# Designing a minibinder against TsaE

The target is the tRNA threonylcarbamoyladenosine biosynthesis protein TsaE from Celeribacter.

Target sequence: MAEKHITVASEDDTARIASALAEHLRAGDVVLLDGALAAGKTTFTRALVRAMGCDEAVTSPTYTIANIYETPKGPLLHVDAYRLKGAQEFYHLGLEDYLETGISVIEWGERIEGYFDAPLSIRIGFGEEETARVLTLTSDAPRWTQVLEALA

Starting binder sequence: PPSDRTEGEREAGYKRFLAELKQILAERPGESAEVLRELFRVIIRAWLAENVDDPAEKEEVFEHLMRVMARRIREQAAQ

The predicted pose of the binder on its target:
């Protein structure tokens, strides 16, 4: 189990962390994002998509459940699991090819946590100040230990 | 239902609401801190009831907004 806490002061700092993470991502990686309304999940995802070289407007895929963005690193699968009842419902979406060939970012990932073997889990919590946040990054897999050490 | 909105739409609504809270505070420069805290508690709970479905999420956002407004109340009172 690897765990890291990063305190950030602003949305720009949140975006900086997402950009740094993007440099380490590769095909097959899954990032689970969790946090309350306005914690910064969408800010983090936008920064990640842009850092991977995609300039498309990022929107949460609540009604479509998933959006796919083409990037120089391959497809990025953006999922909003808010309305999914569990891993079984996610499995029936038939996204396995994208999970294997691309990079996945799943908002509300706690809803389907058991589906993935070795995800990077990121929880964005509120900090003491109005714009401050605390990112808690965790994983059970050695894959992510070096990545977490490299993040500021 | 509140669940029809994207995270982006939810976030935009939150930002507008926070700006409204700040404006309400600014309009009451002589009001006691206790009255202001109770006013914001009522307003924030009503907004969350209409805008957030999940009870745990609702309480997390409630605590955050109350903390933000309590700080601003103290700062305004110190002027």
């Amino acid at each position: 189990m690897a765990e890291k806490h990063i305190t950030v002061a602003s949305e720009d700092d949140t975006a900086r962390i997402a950009s740094a993470l993007a440099e380490h991502l590769r095909a097959g990686d899954v990032v689970l994002l969790d946090g309350a309304l306005a914690a910064g999940k969408t800010t983090f995802t936008r920064a990640l998509v842009r850092a991977m070289g995609c300039d498309e407007a990022v929107t949460s895929p609540t009604y479509t459940i998933a959006n796919i963005y083409e990037t120089p690193k391959g497809p990025l699968l953006h999922v909003d699991a808010y309305r999914l009842k569990g891993a079984q419902e996610f499995y029936h979406l038939g996204l396995e090819d994208y999970l294997e060939t691309g990079i996945s970012v799943i908002e509300w990932g706690e809803r389907i946590e058991g589906y993935f073997d070795a995800p990077l889990s990121i929880r964005i919590g509120f900090g003491e100040e109005e714009t401050a946040r605390v990112l808690t990054l965790t994983s059970d897999a050695p894959r992510w230990t070096q990545v977490l050490e490299a993040l500021a | 239902p509140p669940s029809d909105r994207t995270e982006g739409e939810r976030e935009a609504g939150y930002k507008r609401f926070l700006a409204e809270l700040k404006q309400i505070l600014a309009e009451r420069p002589g009001e006691s801190a206790e009255v202001l805290r109770e006013l914001f508690r009522v307003i924030i709970r009503a907004w969350l009831a209409e805008n957030v479905d999940d009870p745990a999420e609702k309480e997390e956002v409630f605590e955050h907004l109350m903390r933000v407004m309590a700080r601003r109340i103290r700062e305004q009172a110190a002027q």

All structures and binding changes here come from a computational model that evaluates predicted interfaces, and none is measured.

## The target's acidic loop and the binder's own loops

If the binder undergoes K22E+H64T, its complex with the target is predicted to form far less readily. In the starting design, K22 in helix 1 makes a salt bridge with target E130, and H64 in helix 3 rests against target F126 and E130. The variant cannot be placed reliably. Charge reversal and loss of the ring could both matter, and the starting design remains the running best.

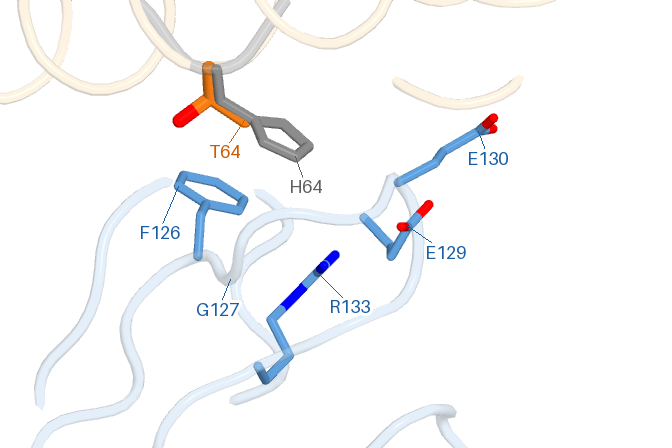
H64T overlaid on the earlier pose near target F126 and E130, with the old side chain gray, the new one orange and target residues blue. In every panel, a dashed line is a polar contact in that particular model; the text follows the consensus of the predictions, so the two can differ.

With R5V, the binder is expected to bind about as tightly as the running best. This loop position, previously without a stable contact, gains a backbone hydrogen bond to target R83, while binder R10 gains one to target Y82. Neither brings a clear benefit, so R5 stays.

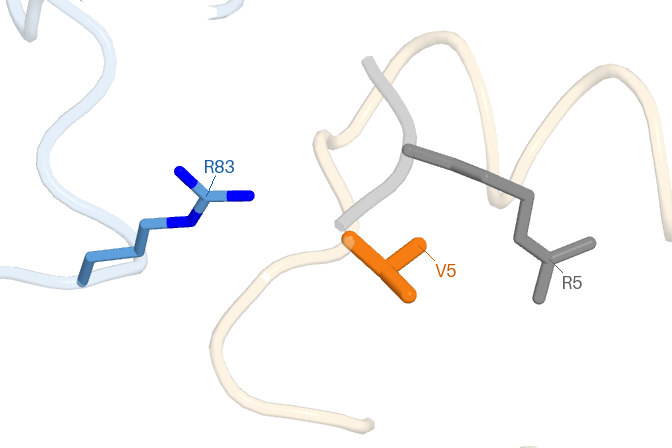
R5V beside target R83.

The D4E mutant should bind about as well as the running best. Lengthening this acidic loop residue switches its backbone hydrogen bond from target Y63 to R83. The exchange appears neutral and is not kept.

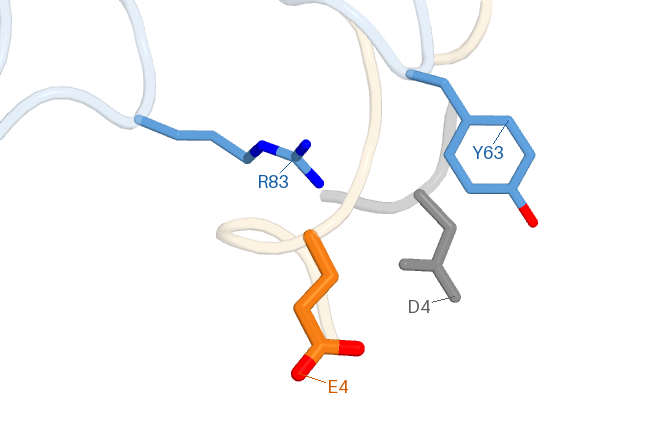
D4E with target Y63 and R83.

If the binder undergoes D4S, the complex is expected to form about as readily. Position 4 loses its hold on target Y63, while binder R67 gains a hydrogen bond to the target's G127 backbone. D4 stays, although its side chain seems to contribute little.

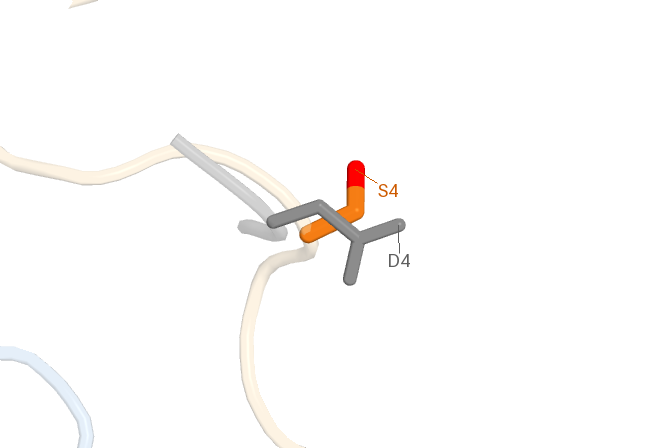
D4S, with the old binder overlaid on the new pose and no target residue near enough to draw.

With D53F, predicted binding is essentially unchanged. D53, in the loop before helix 3, only grazes target Y82, and phenylalanine finds no lasting partner. A large hydrophobic group probably needs a surface to cover before it can help. The variant is set aside.

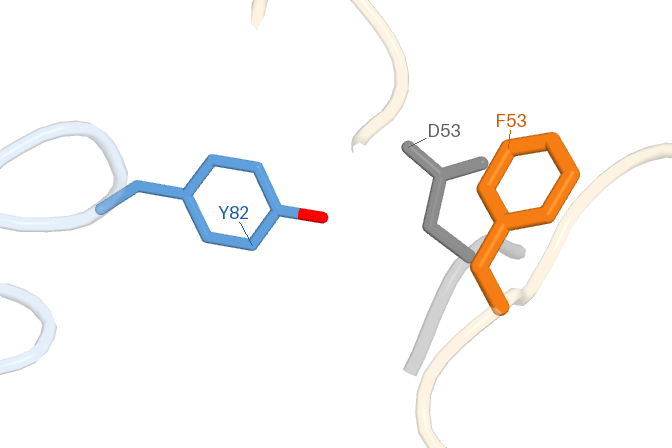
D53F near target Y82.

## Helix 3 along target A36, L37 and F126

The E57V mutant should bind much less avidly than the running best. E57 in helix 3 lies against target A36 and W108 and hydrogen-bonds to the L37 backbone. Valine cannot make that bond and only brushes these residues. Binder Y14 also loses target L37, and new contacts with A38 and F126 evidently fail to compensate. E57 stays.

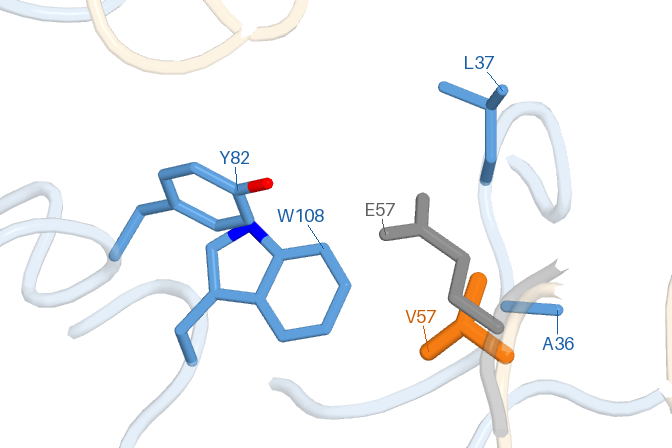
E57V among target A36, L37 and W108.

If the binder undergoes H64D, the complex is predicted to form less readily. Aspartate still meets target F126 but loses E130. A short, negative side chain is probably a poor substitute for a ring beside this acidic loop, and H64 is retained.

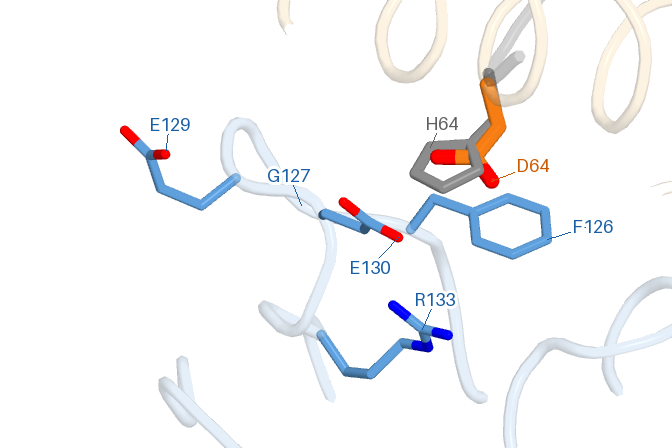
H64D near target F126, E129 and E130.

With E57P+R71Q, the binder is expected to bind less tightly. Proline keeps target A36 but loses W108 and the hydrogen bond to L37, while glutamine, further along helix 3, gives up the salt bridge to target E129. Binder D54 gains a salt bridge to target R111, but Y14 again slips off L37. Either replacement could be responsible, and neither is kept.

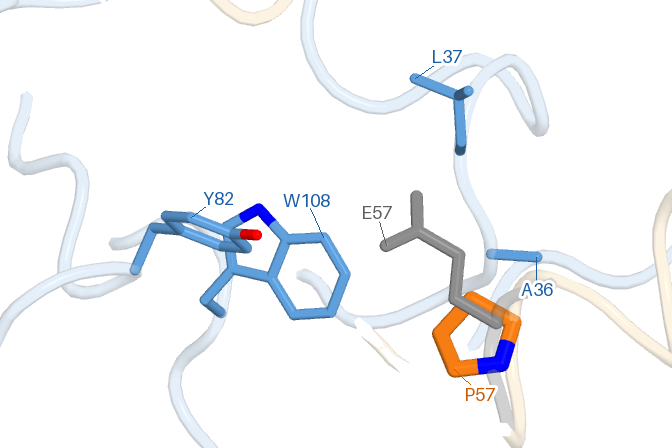
E57P with target A36, L37 and W108.

## Helix 1 around target K41 and A38

The D4G+E7L mutant should bind less avidly than the running best. Glycine loses the backbone bond to target Y63. In helix 1, E7 makes a salt bridge with target K41 and a hydrogen bond to W108, whereas leucine simply leans on T42. Since position 4 tolerates other replacements, the lost polar group at 7 is the likelier cause, though it is not isolated. Both are dropped.

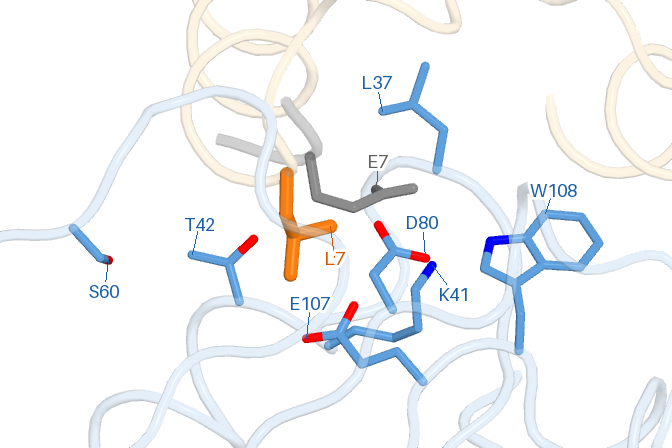
E7L among target K41, T42 and W108.

If the binder undergoes Y14L, the complex is expected to form less readily. Both side chains reach target L37 and A38 from helix 1, but the broader tyrosine ring may cover them better. Binder E7 also loses its bond to target W108, although that happens harmlessly with D53F. Y14 stays.

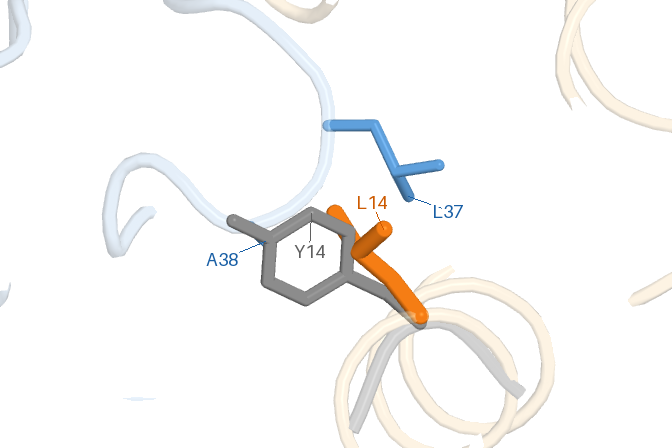
Y14L against target L37 and A38.

With E11M+R67M, the binder is predicted to bind more tightly. E11 in helix 1 and R67 in helix 3 only skim the target. Now M11 settles against target A38 and M67 against E128 and E129, while binder R10 gains a hydrogen bond to target Y82. Flexible, nonpolar methionines plausibly fill space that the charged residues use poorly, but their contributions cannot be separated. This variant becomes the running best.

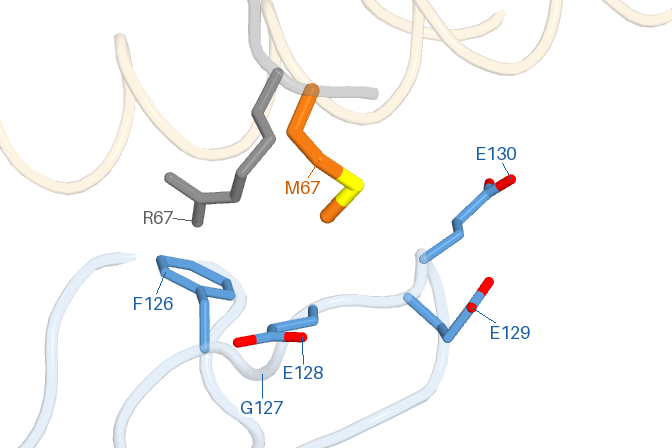
R67M beside target E128 and E129.

## The binder's outer positions and the pockets at F126 and W108

The R37A mutant should bind about as well as the running best. Binder position 37, in helix 2, has no persistent target contact as either arginine or alanine, which fits the neutral result. It is not carried forward.

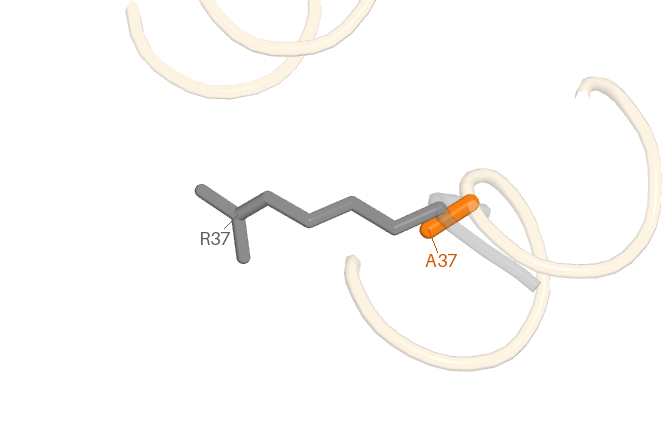
R37A, with no target residue close enough to show.

If the binder undergoes H64K, the complex is predicted to form far less readily. The model finds no dependable arrangement to replace the one with histidine against target F126 and E130. Lysine might seem suited to an acidic neighbor, yet both charges fare poorly here, suggesting that the shape of the ring matters more. H64 stays.

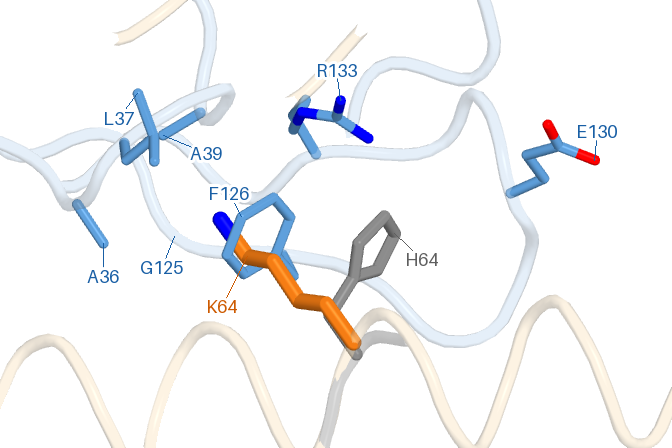
H64K overlaid on the earlier pose near target F126, E130 and R133.

With E7Q+E57F, the binder is expected to bind much less tightly. Glutamine removes the charge that pairs with target K41, and phenylalanine removes the group that bonds to the target's L37 backbone. The binding mode becomes uncertain. The result agrees with the other replacements at 57 without isolating that position, and the pair is discarded.

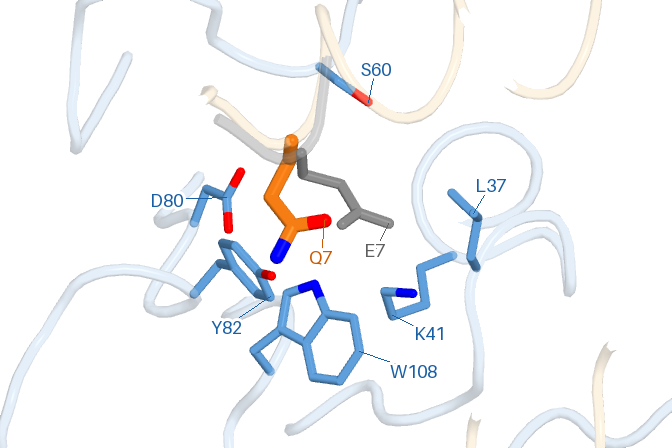
E7Q overlaid on the earlier pose near target K41, D80 and W108.

The E7D mutant should bind more avidly than the running best. The shorter acid keeps its hydrogen bond and close fit to target W108 and adds contact with Y82. However, it loses the K41 salt bridge and sits near the like charges of target D80 and E107. A snugger fit beside the aromatic rings may outweigh these costs. This variant becomes the running best.

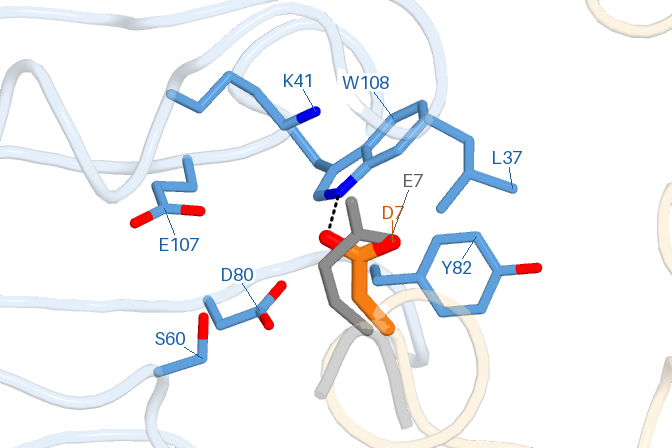
E7D among target K41, D80, Y82, E107 and W108.

If the binder undergoes S32A, the complex is predicted to form more readily. Neither side chain at this loop position holds a contact with the target, so the interface offers no explanation. Alanine might favor the start of the following helix. S32A joins the running best.

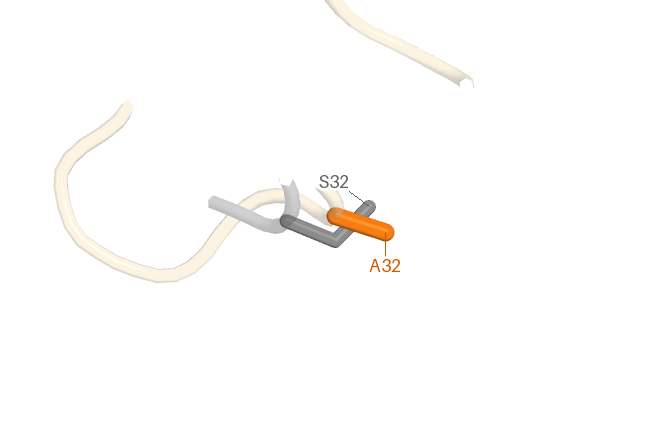
S32A, with no target residue within drawing range.

## The contacts with target E128, E129 and Y82

With G8D+M67H, the binder is expected to bind far less tightly. G8 in helix 1 merely grazes target S60, whereas aspartate forms a salt bridge with target R46. Histidine trades methionine's fit against target E128 and E129 for hydrogen bonds to E128. Meanwhile, binder D4, T6 and D7 lose contacts with target R83, T62 and Y82, respectively. The new polar bonds may come at the price of displacing the N-terminal segment. Neither replacement is kept.

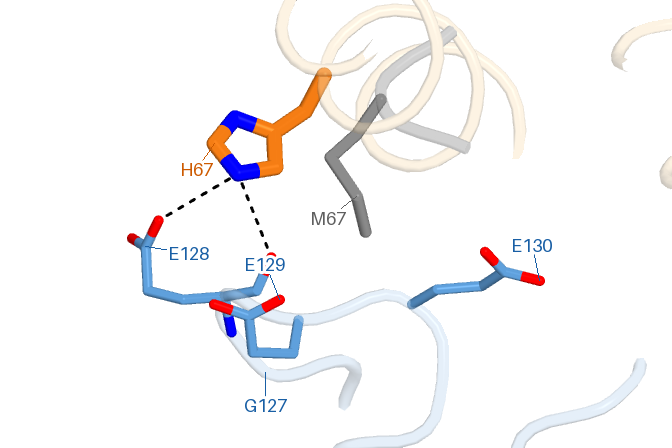
M67H beside target E128 and E129.

The R10Q+R71A mutant should bind much less avidly than the running best. Glutamine in helix 1 keeps target L37 but loses both contact and hydrogen bond with Y82, which binder D7 also leaves. Alanine gives up the salt bridge to target E129 and the hydrogen bond to the E128 backbone. Both arginines appear useful, though their shares are unresolved, and both stay.

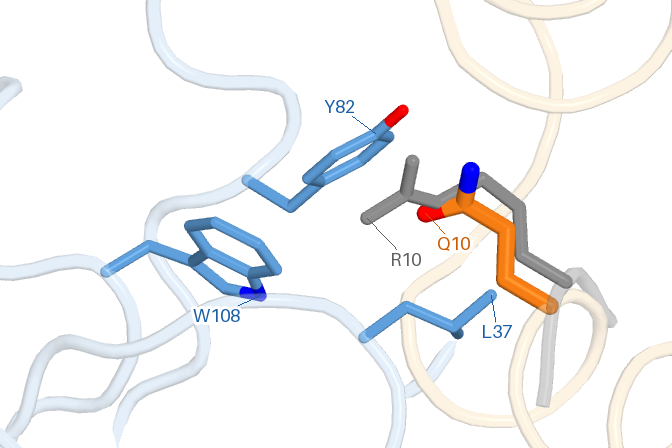
R10Q with target L37, Y82 and W108.

## The interface as a whole

The best design carries E7D+E11M+S32A+R67M. It has a confidently modelled interface and is predicted to bind far more tightly than the starting design.

Final binder sequence: PPSDRTDGERMAGYKRFLAELKQILAERPGEAAEVLRELFRVIIRAWLAENVDDPAEKEEVFEHLMMVMARRIREQAAQ

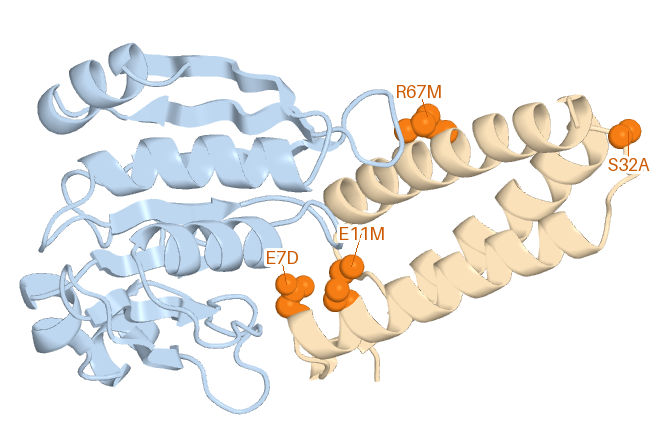
The final complex, with the target pale blue, the binder pale orange and side chains that differ from the start as orange spheres.

Around target A36, L37 and A38, the predictions favor nonpolar cover from binder Y14, M11 and W47, together with E57 bonding to the L37 backbone. Beside target Y82 and W108, they favor a short acid at binder position 7 and a long, hydrogen-bonding arginine at 10.

At target F126 and the acidic stretch E128 to E130, the favored binder has histidine at 64 and methionine at 67, with K22, R71 and R72 supplying salt bridges. The evidence for M11, M67, R10, K22 and R71 comes only from paired replacements, and W47 and R72 are untested.

The predictions argue against nonpolar residues at binder position 57, aspartate or lysine at 64, leucine at 14 and, more tentatively, removal of the acid at 7 or the positive charges facing the acidic loop. Positions 4, 5, 37 and 53 tolerate the single replacements tried. Throughout, the model seems to favor side chains that fit their site, and an extra salt bridge or hydrogen bond does not ensure tighter predicted binding.